The target was a phasin protein.

Target sequence: MNQAFTDMMKGFDVWKSWDMSKNMEMFNTSDAARMGVRFIDFQKSAFNTTFDTMLKMQEQSQKVTTAFMAGNKGIPDSGRAFLDEWQAQLTSNQNEFRKYITDHYDRLIDMLEPKDKK

Starting binder: SKKIIEMLKLLLELVKILEIVAEMLEIMNKNKDNDKQKEIKKILKMIEDLKEEIEKLIKAVKGGKISPDKVEDKIEPLIDKGQIIQKEIKEVI

Modelled complex:
């Protein structure tokens, strides 16, 4: 569990240090705008791929915990309910964070795409 | 020039992130389906090759061997390869 969590956090650590404002600095000319969209789309894709893998790893860990709880009759129903609620809240918070980051990438893409109707 | 090198270093860092993801998948699938293990090894090879291509391009730009105009034409195929790697990773997840 601690090693799996540590490996999971390596992915987050890379993204926490990512300075998204440098994307506009790098791609702020019309000549670079198409390449900028390609780069930001790749960043968004890499972020989502990292996130999907981490969620899968977490899901597998939760299945092990749930199987252990089911096999151990000494654990009261209220403890199982608390664990289930805590896991649901964690997943909800993680998805809100993903949405926050991907919304930021979508706004950058929208700013860089050639548009004449907005 | 300096902006192009920073852009290539950014691309290299993104590919290194995909390497971390592929290594996580390798751990998750260690005692499982040989087809998945084989696919993950293919992905890691693709990643290593892409890192080498990016590093060679960085060296060429620093050495003045490629005009800035032509560097963007060489970057786009590298992004394409990165997207192919991501598709392969998603299929293993």
């Amino acid at each position: 569990m601690n090693q799996a969590f540590t490996d999971m956090m390596k992915g987050f650590d890379v993204w926490k240090s990512w300075d998204m404002s440098k994307n506009m600095e790098m791609f702020n000319t019309s000549d670079a705008a198409r390449m900028g969209v390609r780069f930001i789309d790749f960043q968004k894709s890499a972020f989502n791929t990292t996130f999907d893998t981490m969620l899968k790893m977490q899901e597998q860990s939760q299945k092990v915990t749930t199987a252990f709880m089911a096999g151990n009759k000494g654990i009261p129903d209220s403890g199982r309910a608390f664990l289930d609620e805590w896991q649901a809240q964690l997943t909800s918070n993680q998805n809100e964070f993903r949405k926050y980051i991907t919304d930021h990438y979508d706004r950058l893409i929208d700013m860089l795409e050639p548009k004449d109707k907005k | 020039s300096k902006k192009i090198i920073e852009m290539l270093k950014l691309l290299l860092e993104l590919v290194k992130i995909l390497e971390i993801v592929a290594e996580m998948l390798e751990i998750m699938n260690k005692n499982k389906d040989n087809d998945k293990q084989k696919e993950i090894k293919k992905i890691l090879k693709m990643i290593e090759d892409l890192k080498e291509e990016i590093e060679k391009l960085i060296k060429a730009v620093k050495g003045g061997k490629i005009s800035p105009d032509k560097v963007e034409d060489k970057i786009e195929p590298l992004i394409d390869k990165g997207q192919i790697i991501q598709k392969e990773i998603k299929e293993v997840i």

The structures and outcomes here all came from computational prediction, and no binding was measured.

Round 1 was K3E+Q86D, and my guess, going by the prediction, is that it strengthened binding. In the binder's third helix, the shorter Asp86 gave up glutamine's contacts with target Phe42 and Ala46 but hydrogen-bonded to Ser45 and Thr49, whose hydroxyls suit a carboxylate. In the first helix, Glu3 lost lysine's hydrogen bond to the backbone of target Glu25. New packing also appeared around target Met35. Neither replacement could be credited alone, and both were carried forward in the reference, the best design so far.

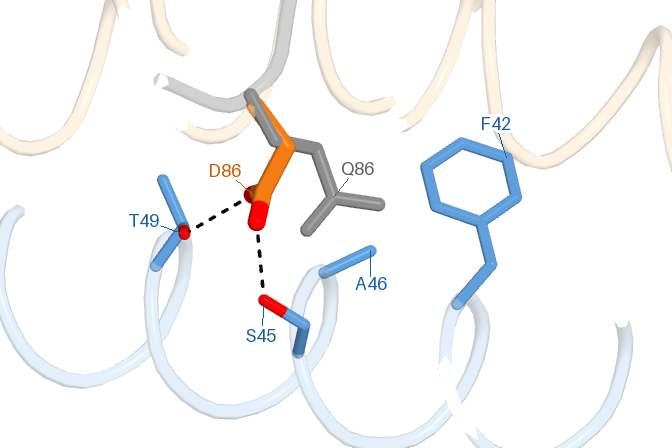
Q86D beside target Phe42, Ser45, Ala46 and Thr49, with the old side chain gray, the new one orange and target residues blue. Each close-up shows one of several predicted models, with close polar atoms joined by dashes; some don't hold up in repeat predictions, and the text doesn't count them.

Here's what L10F+E23R+G82A did in round 2: it raised predicted affinity. On the first helix, Phe10 kept leucine's contacts with target Trp18 and Phe39 and also reached Val14 and Gln43, plausibly because a ring filled this aromatic patch better. On the third, Ala82 set a methyl group against target Phe42, which glycine had only grazed. Binder position 23 made no lasting contact before or after. All three replacements joined the reference.

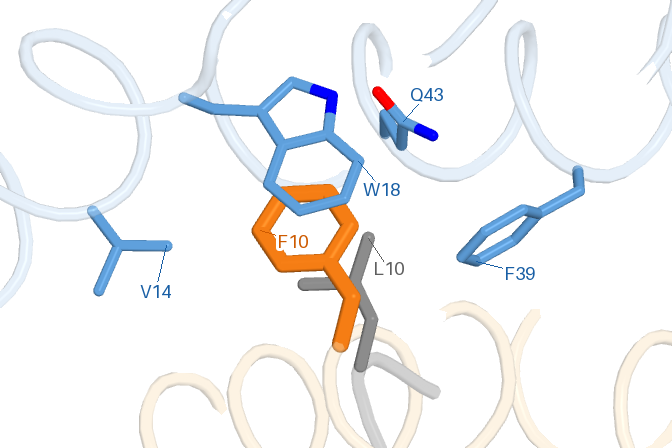
L10F among target Val14, Trp18, Phe39 and Gln43.

With E3K+L18Q in round 3, the binder was predicted to hold the target about as firmly as the reference. The restored Lys3 hydrogen-bonded to target Asn23 and leaned on Met26. Further along the first helix, Gln18 kept target Phe42 but lost leucine's contacts with Ala46 and Thr49. Gain and loss may have cancelled, or both may have mattered little. The reference stayed.

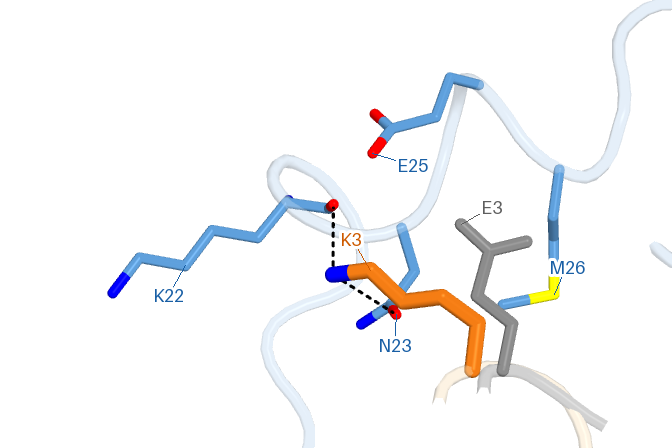
E3K near target Lys22, Asn23, Glu25 and Met26.

Upon D80Y+D86H in round 4, the complex was predicted to form less readily, and the pair was dropped. Binder Asp80, on the third helix, had formed a salt bridge with target Arg38, whereas the uncharged tyrosine found no steady partner. His86 still hydrogen-bonded to target Ser45 and Thr49, but binder Leu18 and Ile89 came away from Thr49. The missing charge, crowding by the histidine ring, or both could have been responsible.

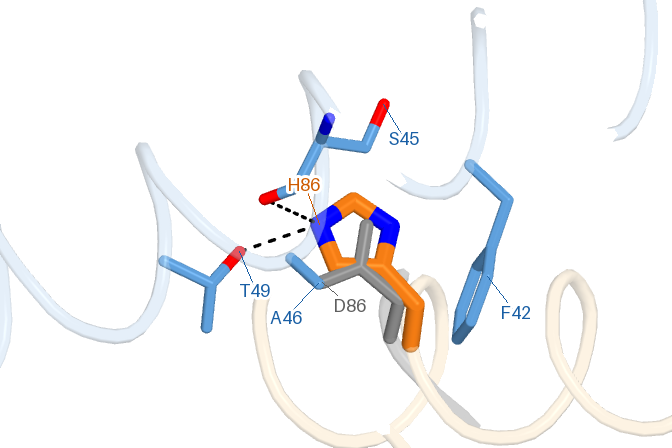
D86H beside target Phe42, Ser45, Ala46 and Thr49.

Round 5 brought I17L+D86L+I93M, which I would expect from the model to weaken binding. Leu86 lay against target Ser45 and Thr49 but could not hydrogen-bond to their hydroxyls as aspartate had. On the first helix, Leu17 traded target Val14 for Thr50, while the terminal Met93 exchanged packing against target Lys56 for a backbone hydrogen bond. Binder Gln83 and Lys90 also lost hydrogen bonds to the target backbone, so the cost may have been spread out. None was kept.

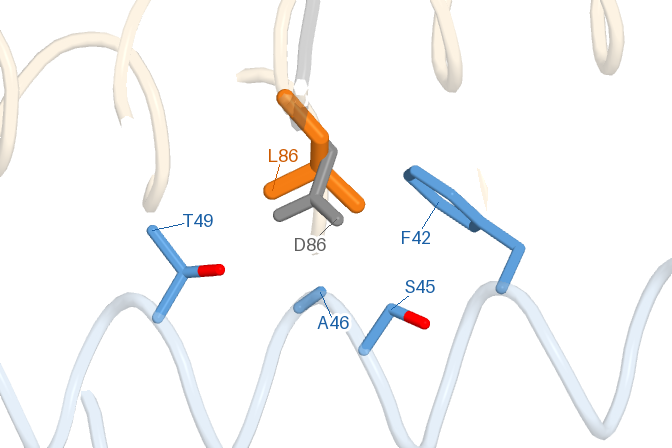
D86L against target Phe42, Ser45, Ala46 and Thr49.

Here's what E3L+Q83M did in round 6: it left computed affinity about the same. Leu3 rested on target Glu25 and Met26, which glutamate had only brushed. On the third helix, Met83 kept glutamine's contact with target Phe42 but not its hydrogen bond to the Arg38 backbone, and binder Glu76 lost its salt bridge to that arginine. Trading polar contacts for greasy ones apparently bought nothing, and the reference stood.

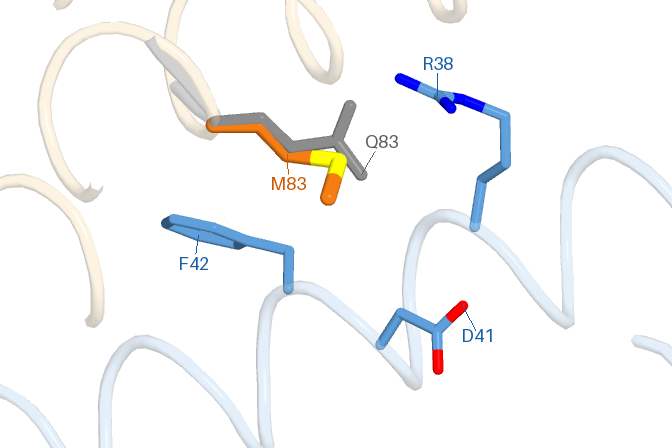
Q83M near target Arg38, Asp41 and Phe42.

With L14M+D80E+K90E in round 7, the modelled binder held the target less firmly. Met14, midway along the first helix, touched the same target residues as leucine: Trp15, Phe42 and Gln43. The clearer losses were on the third helix. Glu80 missed the salt bridge to target Arg38 despite keeping its charge, suggesting that side-chain length mattered, and Glu90 lost lysine's hydrogen bonds to target Ser45 and Thr49. The set was discarded.

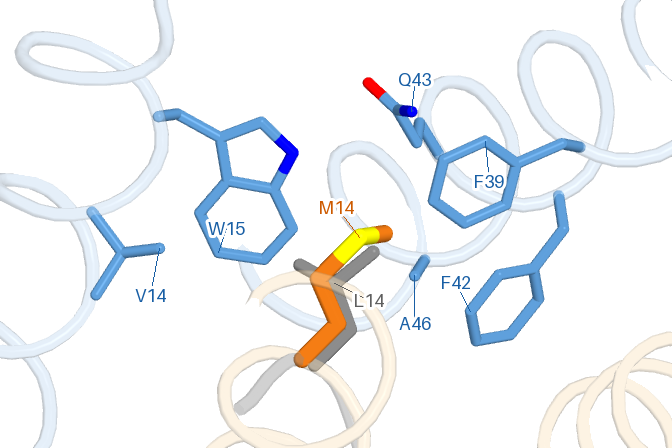
L14M among target Trp15, Phe39, Phe42 and Gln43.

Upon L14T+Q83E in round 8, the complex was predicted to form more readily. Thr14 preserved leucine's packing against target Trp15, Phe42 and Gln43 and added a hydrogen bond to Gln43. With both a methyl and a hydroxyl, threonine suits a site where an amide lies among rings. Glu83 stayed on target Phe42 and formed a salt bridge with Arg38, while binder Glu76 lost its own. Both replacements entered the reference.

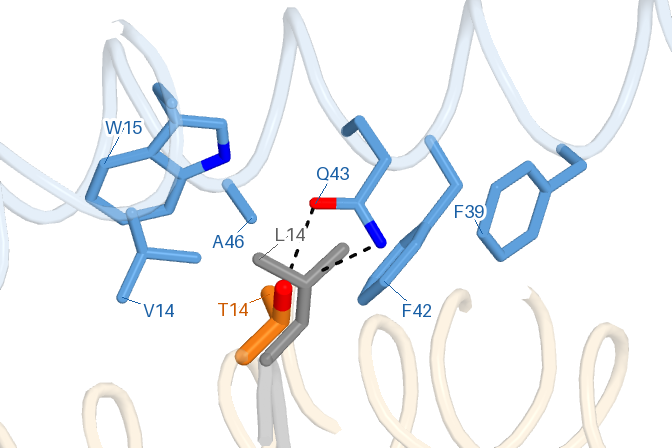
L14T among target Trp15, Phe39, Phe42 and Gln43.

Round 9 tried F10L+T14D+E83A, and my reading of the prediction is that it weakened binding. Leu10 retained target Trp18 and Phe39 but lost Val14, Trp15 and Gln43. Asp14 hydrogen-bonded to target Trp15 and Gln43, though placing a charge among aromatic rings probably carried a cost in shed water. Ala83 could not pair with target Arg38, which returned to binder Glu76. Any of these could have contributed, and the reference was retained.

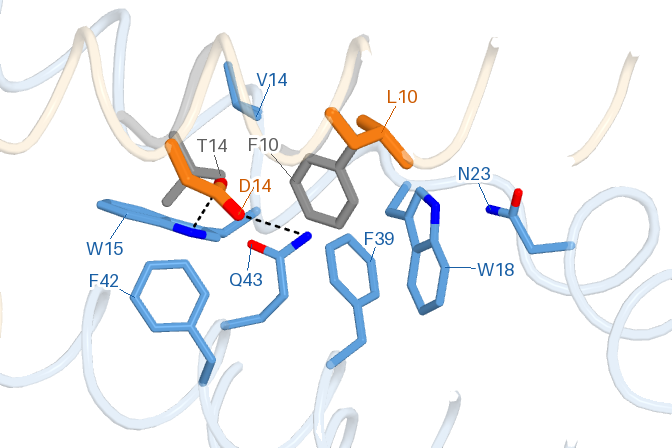
F10L+T14D with target Trp15, Trp18, Phe39, Phe42 and Gln43.

Here's what F10I+L18Q+E76R did in round 10: it lowered predicted affinity. Of the phenylalanine's partners, Ile10 reached only target Trp18 and Phe39, and Gln18 again let go of target Ala46 and Thr49. On the third helix, Arg76 put a positive charge near target Arg38, where glutamate had made glancing contact. Repulsion may therefore have added to the thinner packing. Nothing was carried forward.

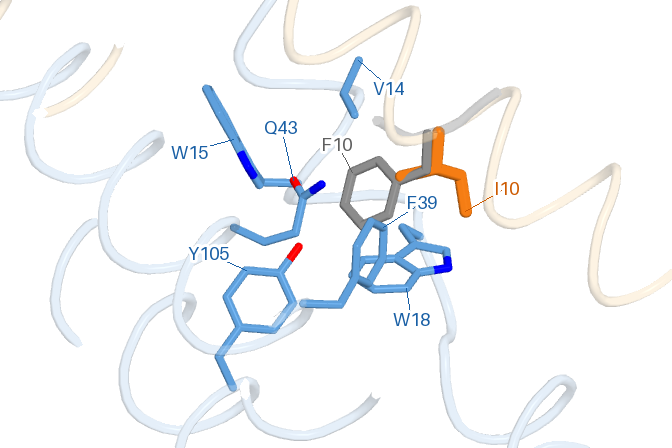
F10I among target Val14, Trp15, Trp18, Phe39 and Gln43.

With I4E+I20P in round 11, the binder was predicted to hold the target about as firmly, so the reference remained. Glu4 settled against target Met26, which isoleucine had hardly reached. Pro20 kept target Asp7 and Met8 and added Ala4, while binder Leu18 lost its packing. Proline usually strains a helix, and the contacts did not explain why the first helix tolerated it.

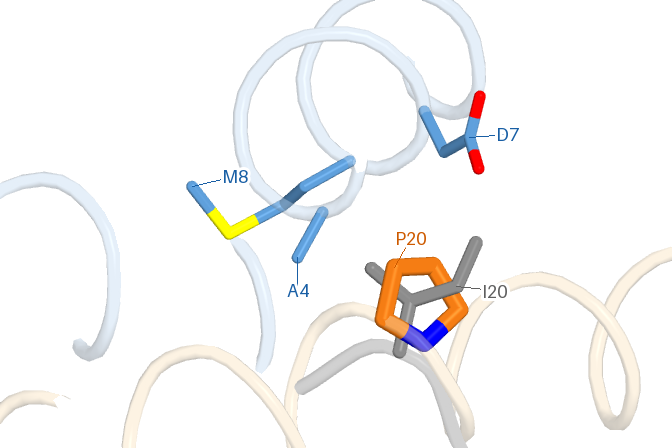
I20P beside target Ala4, Asp7 and Met8.

Upon E72K+K90R in round 12, the modelled complex formed about as readily. Lys72, early in the third helix, lost target Ala32 but still lay against Met35, a contact that presumably relied on side-chain carbons more than charge. Arg90 kept a hydrogen bond to target Ser45 and packing against Thr49, though lysine's hydrogen bond to Thr49 disappeared. Neither replacement was adopted.

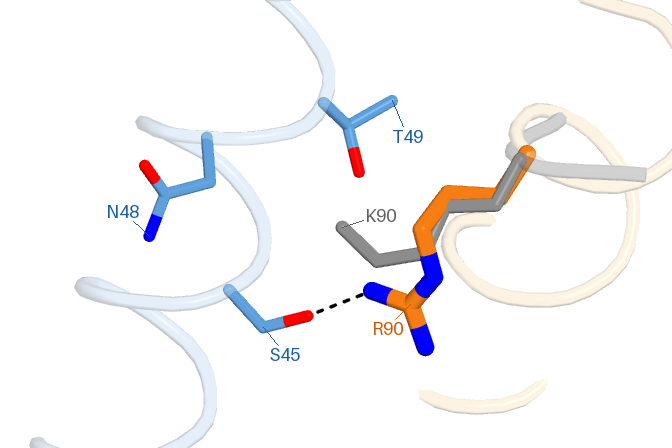
K90R near target Ser45, Asn48 and Thr49.

For M7T+F10I+I17M in round 13, my guess from the model is that binding weakened. All three sat on the first helix. Thr7 gained a hydrogen bond to target Asn23 but lost methionine's reach to Met26 and Met35. Ile10 kept only target Phe39, and Met17 exchanged target Val14 and Thr50 for Met8. The new polar contact apparently could not repay the lost hydrophobic packing, and the set was dropped.

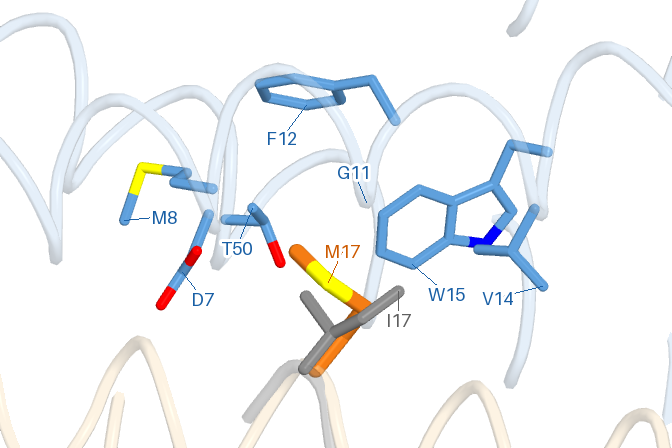
I17M among target Met8, Gly11, Val14, Trp15 and Thr50.

Here's what L18V+E83Q did in round 14: it kept predicted affinity roughly level. The shorter Val18 withdrew from target Phe42 and Thr49 and only skimmed Ala46. Gln83 lost the salt bridge to target Arg38, but binder Glu76 picked it up, possibly compensating. This hinted that Thr14 had mattered more than Glu83 in round 8, without isolating it. The reference was unchanged.

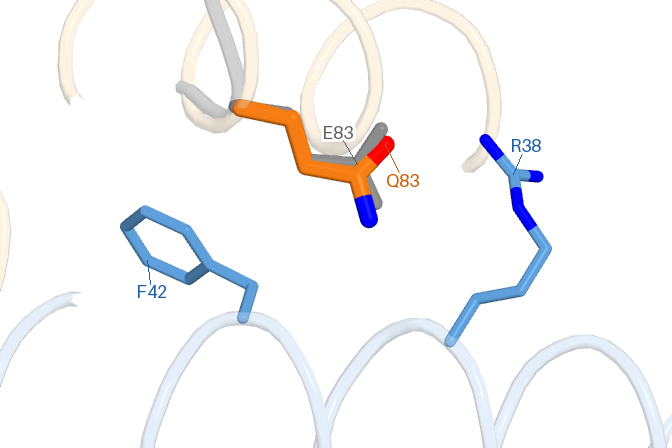
E83Q beside target Arg38 and Phe42.

With F10I+E13L in round 15, the binder was predicted to grip the target less firmly. Leu13, on the first helix, touched target Val14 just as glutamate had. Ile10, however, kept only target Trp18, losing Val14, Trp15, Phe39 and Gln43. The missing ring was the likelier cause, since a compact, branched side chain cannot span the same surface. Both were set aside.

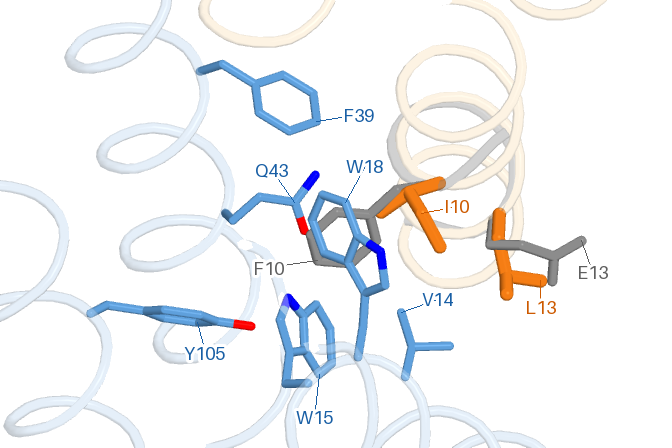
F10I+E13L with target Val14, Trp15, Trp18, Phe39 and Gln43.

Upon E6D+I75V in round 16, the complex was expected to form about as readily. Each replacement shortened a side chain while preserving its character. Asp6 on the first helix, like glutamate, lay at the fringe of target Trp18 and Asn23, and Val75 on the third still reached target Met35. With the contacts essentially unaltered, the reference stayed.

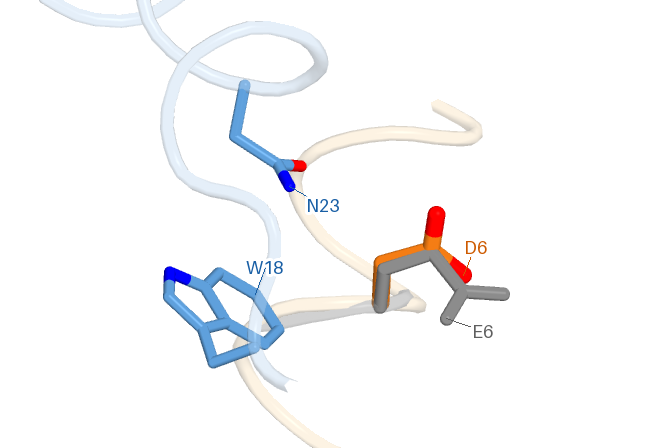
E6D near target Trp18 and Asn23.

Round 17 was D86G+K90E, and I take the prediction to mean that binding hardly changed. Gly86 lost aspartate's hydrogen bonds to target Ser45 and Thr49. Glu90 still bonded to target Thr49, but lost Ser45 and sat near the like-charged Asp52. These contacts did not explain the level result, which suggested that the hydrogen bonds of binder Asp86 were dispensable. The pair was not kept.

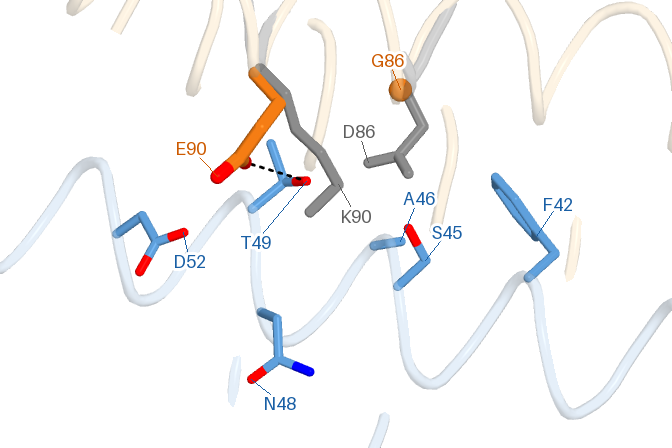
D86G+K90E beside target Ser45, Asn48, Thr49 and Asp52.

Here's what T14I+L18F did in round 18: it lowered computed affinity. Lacking a hydroxyl, Ile14 lost the hydrogen bond to target Gln43, and it also left Trp15. Phe18 kept target Phe42 and Ala46 but not Thr49. Binder Phe10 came off target Trp15 too, so the added bulk may have shifted the first helix. The reference stood.

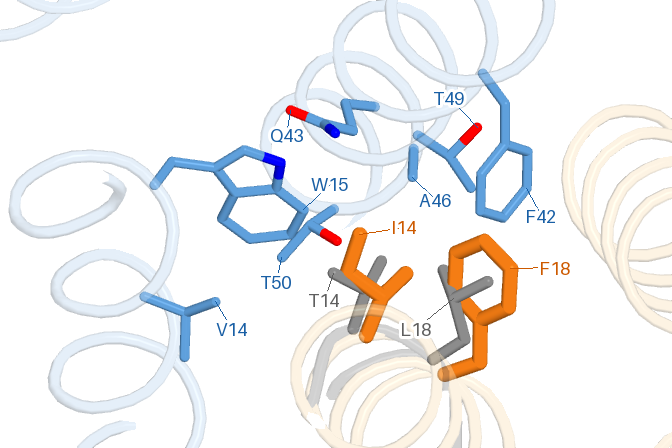
T14I+L18F among target Trp15, Phe42, Gln43, Ala46 and Thr49.

The best design overall came from round 8. It carried K3E+L10F+T14's parent change L14T+E23R+G82A+Q83E+Q86D, seven replacements in all, and was predicted to bind far better than the starting binder, with a confidently modelled interface.

Final binder: SKEIIEMLKFLLETVKILEIVARMLEIMNKNKDNDKQKEIKKILKMIEDLKEEIEKLIKAVKGGKISPDKVEDKIEPLIDKAEIIDKEIKEVI

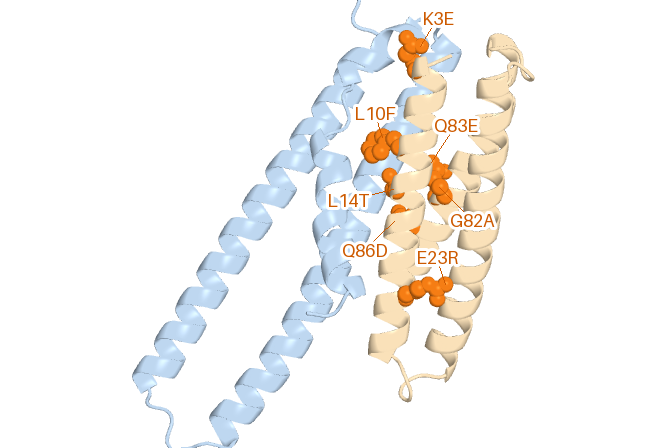
The whole final complex, with the target pale blue, the binder pale orange and side chains that differ from the start as orange spheres.

For this target, the predictions favored a largely hydrophobic first helix. The strongest case was for phenylalanine at binder position 10, spanning target Val14, Trp15, Trp18 and Phe39. Every round that swapped it for leucine or isoleucine fared worse, though always alongside other replacements. At binder position 14 they favored a small, neutral threonine able to bond to target Gln43. Binder Met7 and Ile17 extended the packing on either side.

On the third helix, they favored acidic side chains facing target Arg38, particularly binder Asp80 supported by Glu83 or Glu76, with Ala82 against target Phe42. Binder position 86 seemed to need a small residue more than any particular hydrogen bond, while positions 3, 6, 72 and 75 tolerated change. The things to avoid on the binder, as far as combined replacements could show, were losing the ring at 10, a charge or a larger nonpolar group at 14, bulk at 86, and a positive charge beside target Arg38.